User: The target is a JAB domain-containing protein from Cyanobacteriota: MGSRGSLARFAERIGEMPFVPSLLCLDHQCLTLLDHTFGARSPDEGCALLLGPVPMQSRWLVNTVWPCCNVWWPPAERTSCFAVNPMEQLAAQRWGRGRGLQVLAVAHSHPAAAAIPSDKDRRLGLSDGLMLITDRDGSPLAWWLDGERRVTSIPVEVWDTRQCQEACS

The starting minibinder is: MKKFNYNFIEQLILLLEGYDSEDEYQESHKEVLKEMIKQYSSSEKEEIKELFKKRGEFEALKTFEKVIEELKK

Backbone model:
């Protein structure tokens, strides 16, 4: 129970108690960065990893975007399919751990469709995971994909720098 | 007016770290970085350079200047 117990037990509870967020808070600079990331890939679907502080409550904060290459094969299908290179996933996870950040969501764009998970998104997405999808206009919607591949909408708020700093401090 | 806040500068440093990387999986970082830099005016680029200097981010500054020069071609 001593010094080992308090910090170690707290970290273990967080790591073993994934929960569905009630709200995704997105730093507005991240939305700008996603516009660049996905615009560079259009008309292909773009993709990125979203990082933020380890969630301590039901409101999740994203303050970092890790741009990714869409590595879906064959390349001709990338206009409606995406895949993240596993090496990018590992690199982002390692980079984030050194900075108190973790990968909180996978983001991708729908250049020609609404920001709603397709059947393919539901089939291929990470179980018990958060997806952020943007439409042609860059409007973000967030979705939780549960262990039974059902999607639930998650509210998204775009915060300015002051709100984001207050939330993190 | 603080157009470039702390989180923006940290994000930019992340992208700059990958610019000279030999890792092929970070090619998207280079592509995004180039597109972002193309959109900034000369005064905005100078503001970013001053922020790097103020924070002691000299490797990021060096890389940022390198990318700017390469985009002039």
């Amino acid at each position: 129970m001593g010094s080992r117990g308090s910090l170690a037990r707290f970290a273990e509870r967080i790591g073993e108690m994934p929960f569905v967020p009630s709200l995704l808070c997105l730093d507005h600079q991240c939305l700008t960065l996603l516009d660049h990331t996905f615009g560079a890939r259009s008309p292909d679907e773009g993709c990125a990893l979203l990082l933020g502080p380890v969630p301590m409550q039901s409101r999740w904060l994203v303050n970092t975007v890790w741009p990714c290459c869409n590595v879906w094969w064959p390349p001709a299908e990338r206009t409606s399919c995406f895949a993240v290179n596993p090496m990018e996933q590992l690199a982002a996870q390692r980079w984030g751990r050194g900075r108190g950040l973790q990968v909180l969501a996978v983001a991708h764009s729908h250049p020609a469709a609404a920001a709603i998970p397709s059947d393919k998104d539901r089939r291929l997405g990470l179980s018990d995971g958060l997806m952020l999808i943007t439409d042609r206009d860059g409007s973000p919607l967030a979705w939780w994909l549960d262990g039974e591949r059902r999607v639930t909408s998650i509210p998204v708020e775009v915060w300015d720098t002051r709100q984001c700093q207050e939330a993190c401090s | 007016m603080k157009k470039f806040n702390y989180n923006f500068i940290e994000q930019l440093i992340l992208l700059l770290e990958g610019y000279d990387s030999e890792d092929e999986y970070q090619e998207s970082h280079k592509e995004v970085l180039k597109e972002m830099i193309k959109q900034y005016s000369s005064s905005e680029k100078e503001e970013i350079k001053e922020l790097f200097k103020k924070r002691g981010e000299f490797e990021a500054l060096k890389t940022f200047e390198k990318v700017i020069e390469e985009l002039k071609k």

Where do they meet?

Model: Two binder helices lie against the target's strand around V65, W66 and P67, the loop after it, and helical residues including L33, R41 and W95. The structures and binding outcomes here are all computed estimates, and none has been measured.

User: What do L14S and E31V do to the binder?

Model: Together they are predicted to be strongly deleterious. In the parent sequence, the best design so far, L14 rests against target W66 and W95, and E31 forms a salt bridge with target R41. Serine offers less hydrophobic surface and valine has no charge, so either could matter. The variant cannot be placed reliably.

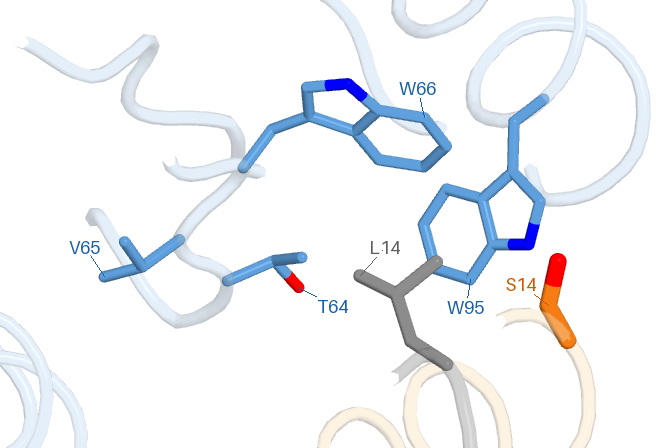
L14S near target W66 and W95, with the old side chain gray, the new one orange and target residues blue. These views use one predicted model apiece and draw its polar contacts as dashes; the discussion ignores those that don't recur across predictions.

User: And L14F alone?

Model: It is predicted to be deleterious, and its position on the target becomes uncertain. Phenylalanine is still hydrophobic, which suggests that the space beside the target's tryptophans suits leucine's size and shape better than a rigid ring.

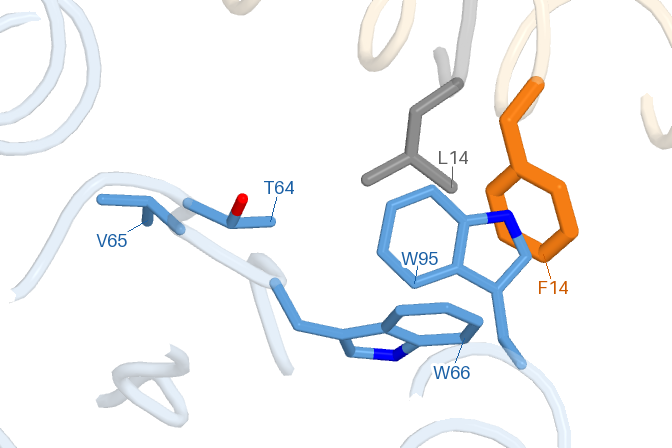
L14F beside target W66 and W95.

User: What about Y25P with H29E?

Model: The prediction is strongly deleterious, with no dependable binding mode. In the binder's second helix, Y25 lies against target E88 and A91, while H29 contacts and hydrogen-bonds to target W66 and the P67 backbone. Proline may distort the helix, and glutamate cannot replace histidine as a hydrogen-bond donor.

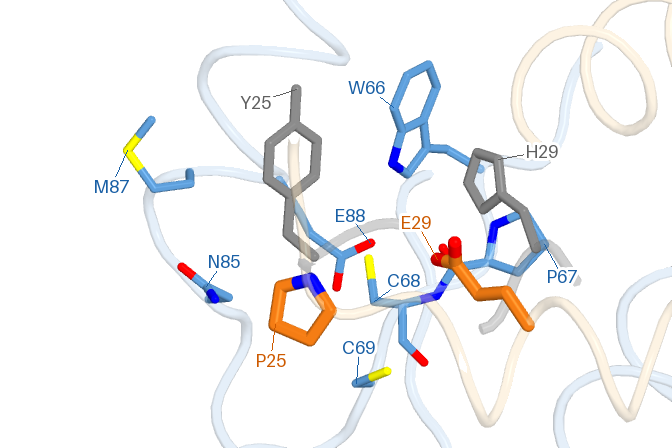
Y25P and H29E laid onto the parent's pose, near target W66, P67 and E88.

User: How do N5S and Q39Y fare?

Model: This pair is predicted to be deleterious. Binder N5, in the opening loop, leans on target T161, and binder Q39 only grazes target H36. The variant has no trustworthy placement, and those modest contacts do not reveal which swap is responsible.

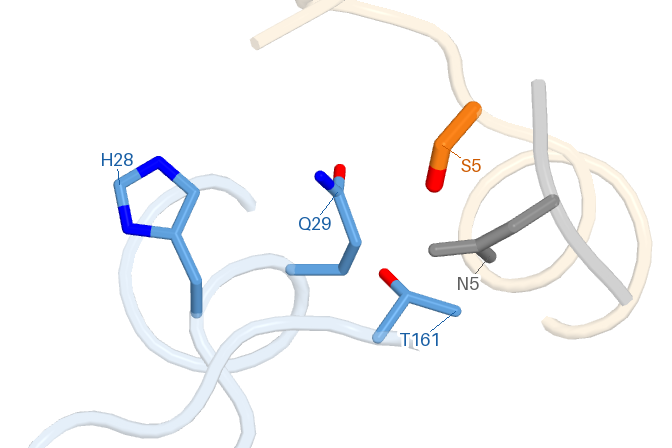
N5S near target Q29 and T161.

User: What happens with N7S and M36L?

Model: They are predicted to be beneficial, and this variant becomes the parent sequence. Binder N7 only brushes target D27, whereas S7 settles against target N63. Binder L36 keeps methionine's contact with target L33, though binder N5 leaves target T161. Serine may fit more closely, or leucine may pack with less flexibility, but the credit cannot be divided.

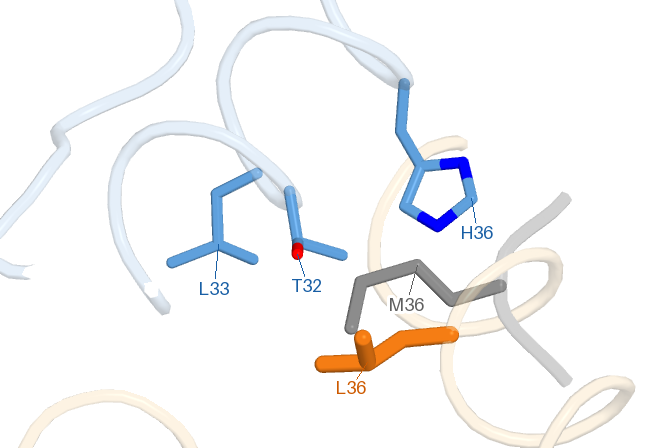
M36L among target T32, L33 and H36.

User: And Y6P plus E35S?

Model: The pair is predicted to be beneficial, so both swaps carry forward. Binder Y6 has no lasting contact, while P6 just reaches target Q165. Binder S35 keeps glutamate's contact with target H36 and adds a hydrogen bond to it. Elsewhere, the binder's K3 backbone bonds to target Q29, N5 returns to target T161 and L36 meets target H36, although E17 loses its salt bridge to target R99. Proline may steady the start of the first helix, but neither swap is isolated.

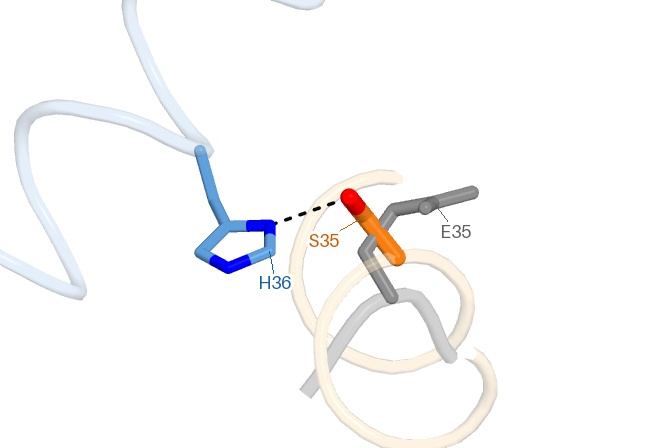
E35S beside target H36.

User: What of Q11K with E24Q?

Model: A strongly deleterious effect is predicted, leaving the binding mode unresolved. Binder Q11 nestles among target L33, T64 and V65 and hydrogen-bonds to the V65 backbone, while binder E24 merely skims target C69. A long, charged lysine in that snug spot is the likelier culprit.

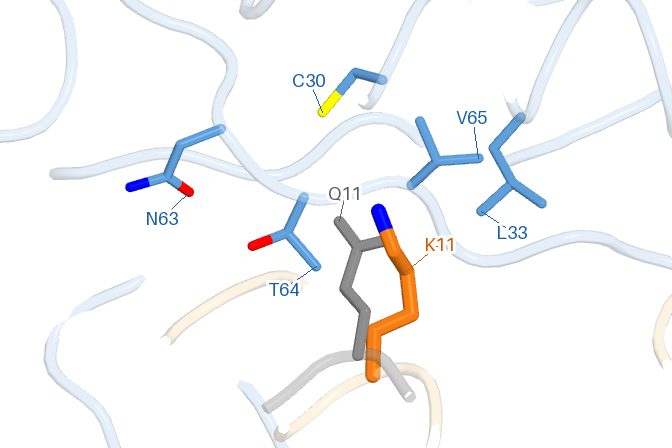
Q11K near target L33, T64 and V65.

User: How about S7L and H29Y?

Model: These are predicted to be highly deleterious, and no convincing arrangement emerges. Leucine adds bulk where binder S7 meets target N63. Tyrosine is aromatic like binder H29, but probably cannot reproduce its hydrogen bonds to target W66 and the P67 backbone.

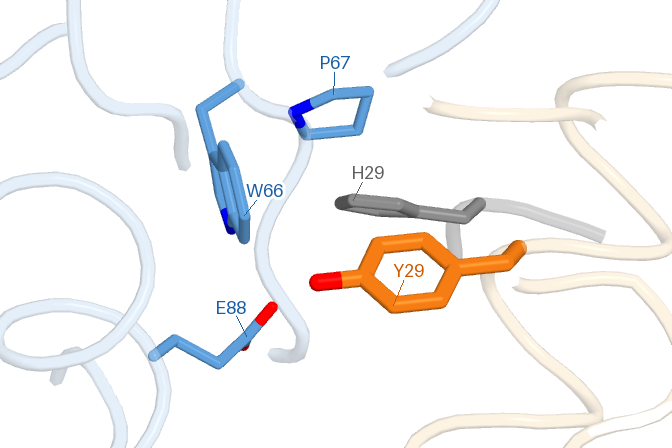
H29Y laid onto the parent's pose, near target W66, P67 and E88.

User: What does E31K do by itself?

Model: It is predicted to be strongly deleterious. Binder E31 pairs with target R41, whereas K31 finds no stable partner. Reversing the charge removes the salt bridge and plausibly adds repulsion from the arginine.

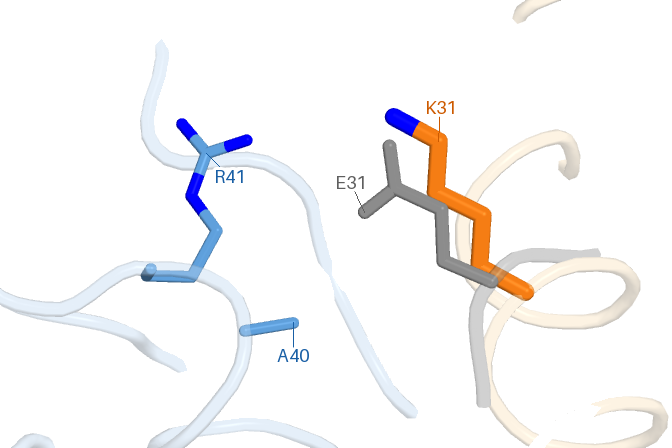
E31K near target A40 and R41.

User: And P6M with L36M?

Model: The prediction is sharply deleterious. Binder M6 loses proline's faint touch on target Q165, while binder M36 still meets target L33 and H36. Binder E17 regains target R99, but the binder loses N5's hydrogen bond to target D27, S7's contact with target N63 and F8's with target L33. These losses cluster around position 6, hinting that proline organizes this end, though L36M may contribute.

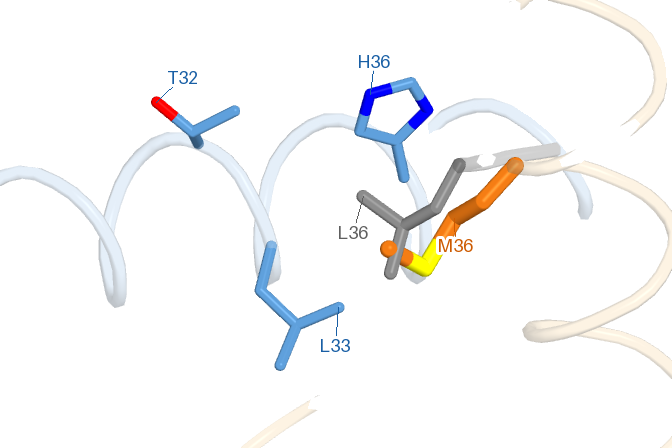
L36M among target T32, L33 and H36.

User: What comes of E27I and E31D?

Model: Together they are predicted to be strongly deleterious. Binder I27 gives up glutamate's marginal contact with target C69, yet binder D31 keeps the salt bridge to target R41. The contacts do not explain so large a drop.

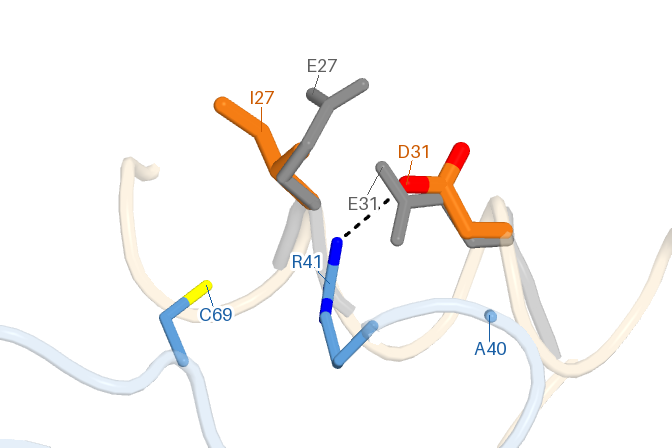
E27I and E31D near target R41 and C69.

User: What about Q11N?

Model: This swap is predicted to be beneficial and joins the parent sequence. Binder N11 keeps the hydrogen bond to the target's V65 backbone and still lies against target L33 and T64. Its packing with V65 goes, as does binder L36's contact with target L33. Lost contacts do not explain a gain, but the shorter amide may make the same bond with less strain.

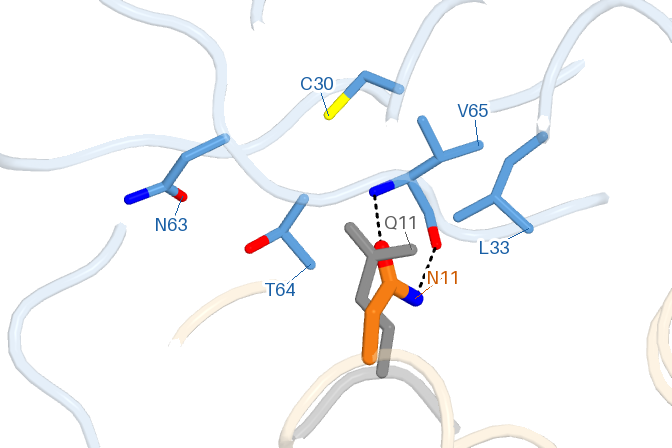
Q11N near target L33, T64 and V65.

User: How does Y25K with V32F turn out?

Model: It is predicted to be highly deleterious, with no reliable docking. Lysine removes the binder ring resting on target E88, despite offering an opposite charge. Binder V32 fits among target H36, T37 and P67, where phenylalanine may be too large.

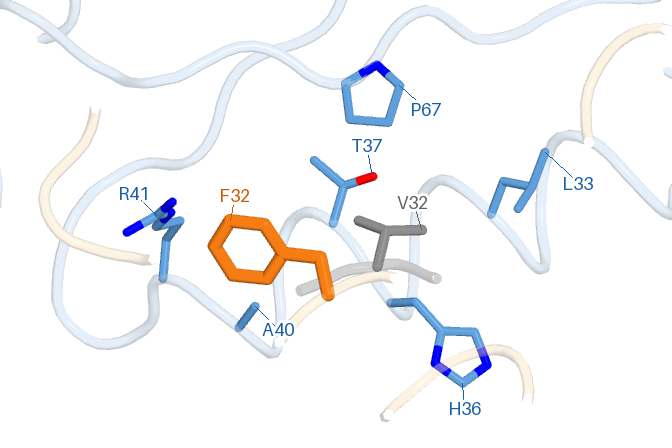
V32F laid onto the parent's pose, near target H36, T37 and P67.

User: And L14P with V32I?

Model: Predictions make this strongly deleterious and leave its placement unclear. Proline removes binder L14's reach toward target W66 and W95 and probably kinks the first helix. Isoleucine adds only a little bulk near target T37 and P67, and its own effect is unknown.

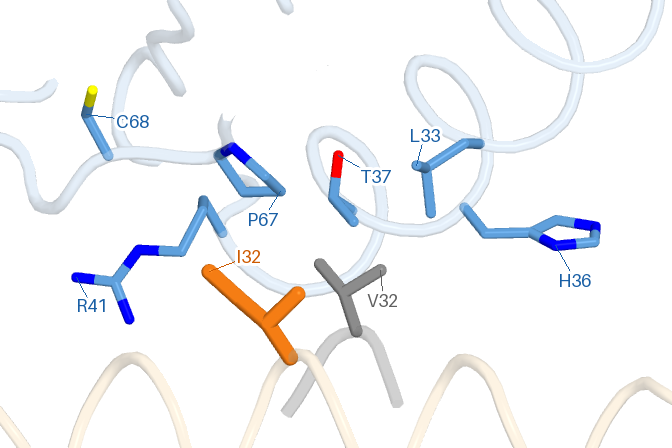
V32I near target H36, T37 and P67.

User: What does N5H change?

Model: It is predicted to be neutral, so the parent sequence stays. Binder N5 hydrogen-bonds to target D27, Q29 and T161. H5 still leans on T161 but bonds only to Q29, through its own backbone. Asparagine's full set of bonds therefore seems dispensable.

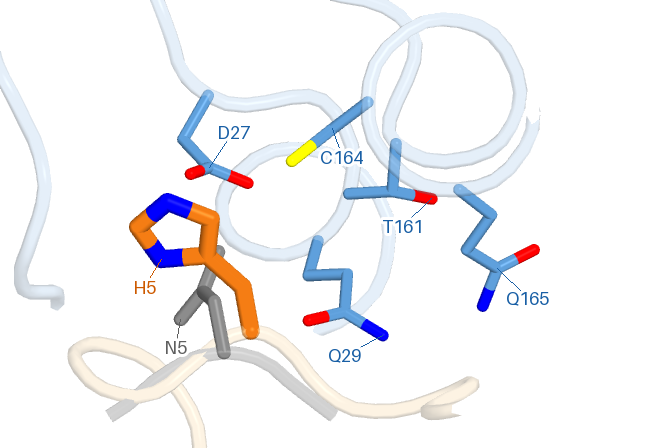
N5H near target D27, Q29 and T161.

User: What about N5I and L14R?

Model: Their predicted effect is strongly deleterious, without a credible bound arrangement. Isoleucine puts a nonpolar group beside target D27, Q29 and T161. Arginine replaces binder L14's compact hydrophobic contact against target W66 and W95 with a long, charged side chain, which may be the greater problem.

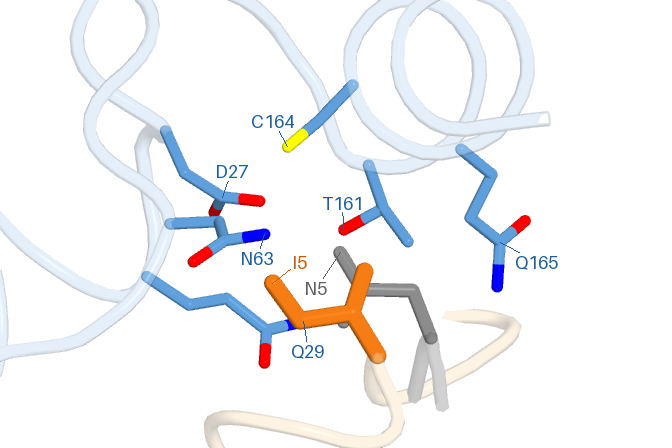
N5I near target D27, Q29 and T161.

User: And F8D with S28I?

Model: This variant is predicted to be highly deleterious and cannot be positioned with confidence. Aspartate puts a charge where binder F8 covers target Q29 and L33. Binder S28 tucks against target P67, C68 and C69 and hydrogen-bonds to the C68 backbone, a role that bulky isoleucine, lacking a hydroxyl, seems unable to fill.

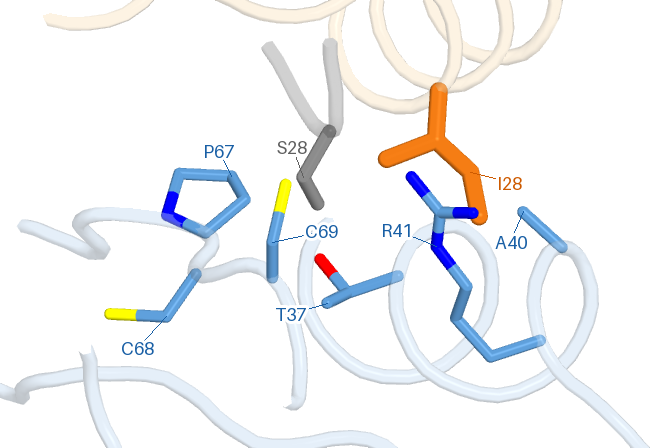
S28I laid onto the parent's pose, near target P67, C68 and C69.

User: How do L14F and S28D do together?

Model: They are predicted to be strongly deleterious, and the binding mode is uncertain. L14F, beside target W66 and W95, is unfavorable alone, though against an earlier parent. Aspartate may add to the cost, since it cannot donate a hydrogen bond to the target's C68 backbone as binder S28 can.

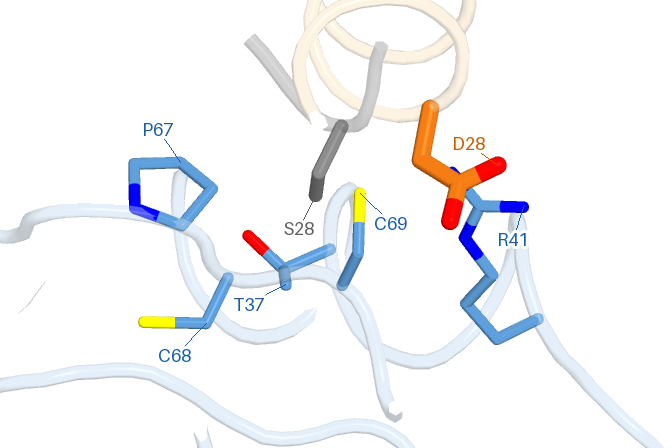
S28D laid onto the parent's pose, near target P67, C68 and C69.

User: Which design is best overall?

Model: The one carrying Y6P, N7S, Q11N, E35S and M36L, which is predicted to be far better than the start and has a confidently modelled interface: MKKFNPSFIENLILLLEGYDSEDEYQESHKEVLKSLIKQYSSSEKEEIKELFKKRGEFEALKTFEKVIEELKK

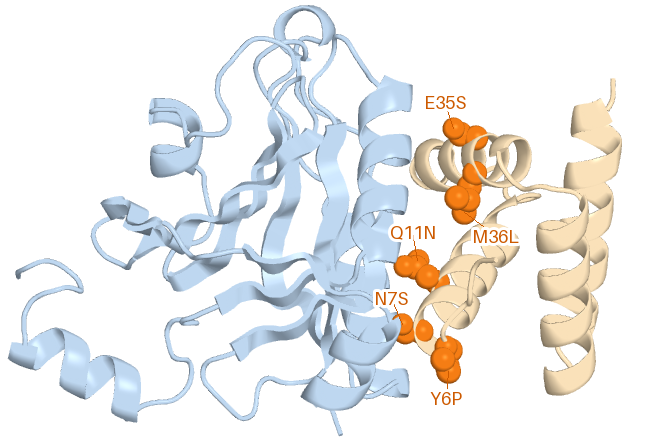
The final complex, with the target pale blue, the binder pale orange and side chains that differ from the start as orange spheres.

User: So what does this target want from a binder?

Model: The predictions favor a close fit along the target's stretch from N63 to C69. On the binder, that means a short amide at 11 bonding to the target's V65 backbone, and leucine at 14 against target W66 and W95. Binder L15, S28, H29 and V32 surround target P67, with the small hydroxyl and the histidine ring supplying hydrogen bonds. Binder F8 and Y25 provide aromatic contacts on either side. Support for keeping F8, Y25, S28, H29 and V32 comes only from paired swaps, and L15 is untested.

At the edges, the predictions favor binder P6 and S7 near the start of the first helix, and S35 and L36 against target H36, all introduced in pairs. Position 5 accepts asparagine or histidine. Glutamate is the safest choice at 31, although its salt bridge to target R41 is not among the final modelled contacts.

The predictions argue most directly against lysine at binder position 31 and phenylalanine at 14. Less directly, they disfavor prolines within the helices and added bulk or charge at 11, 28, 29 and 32.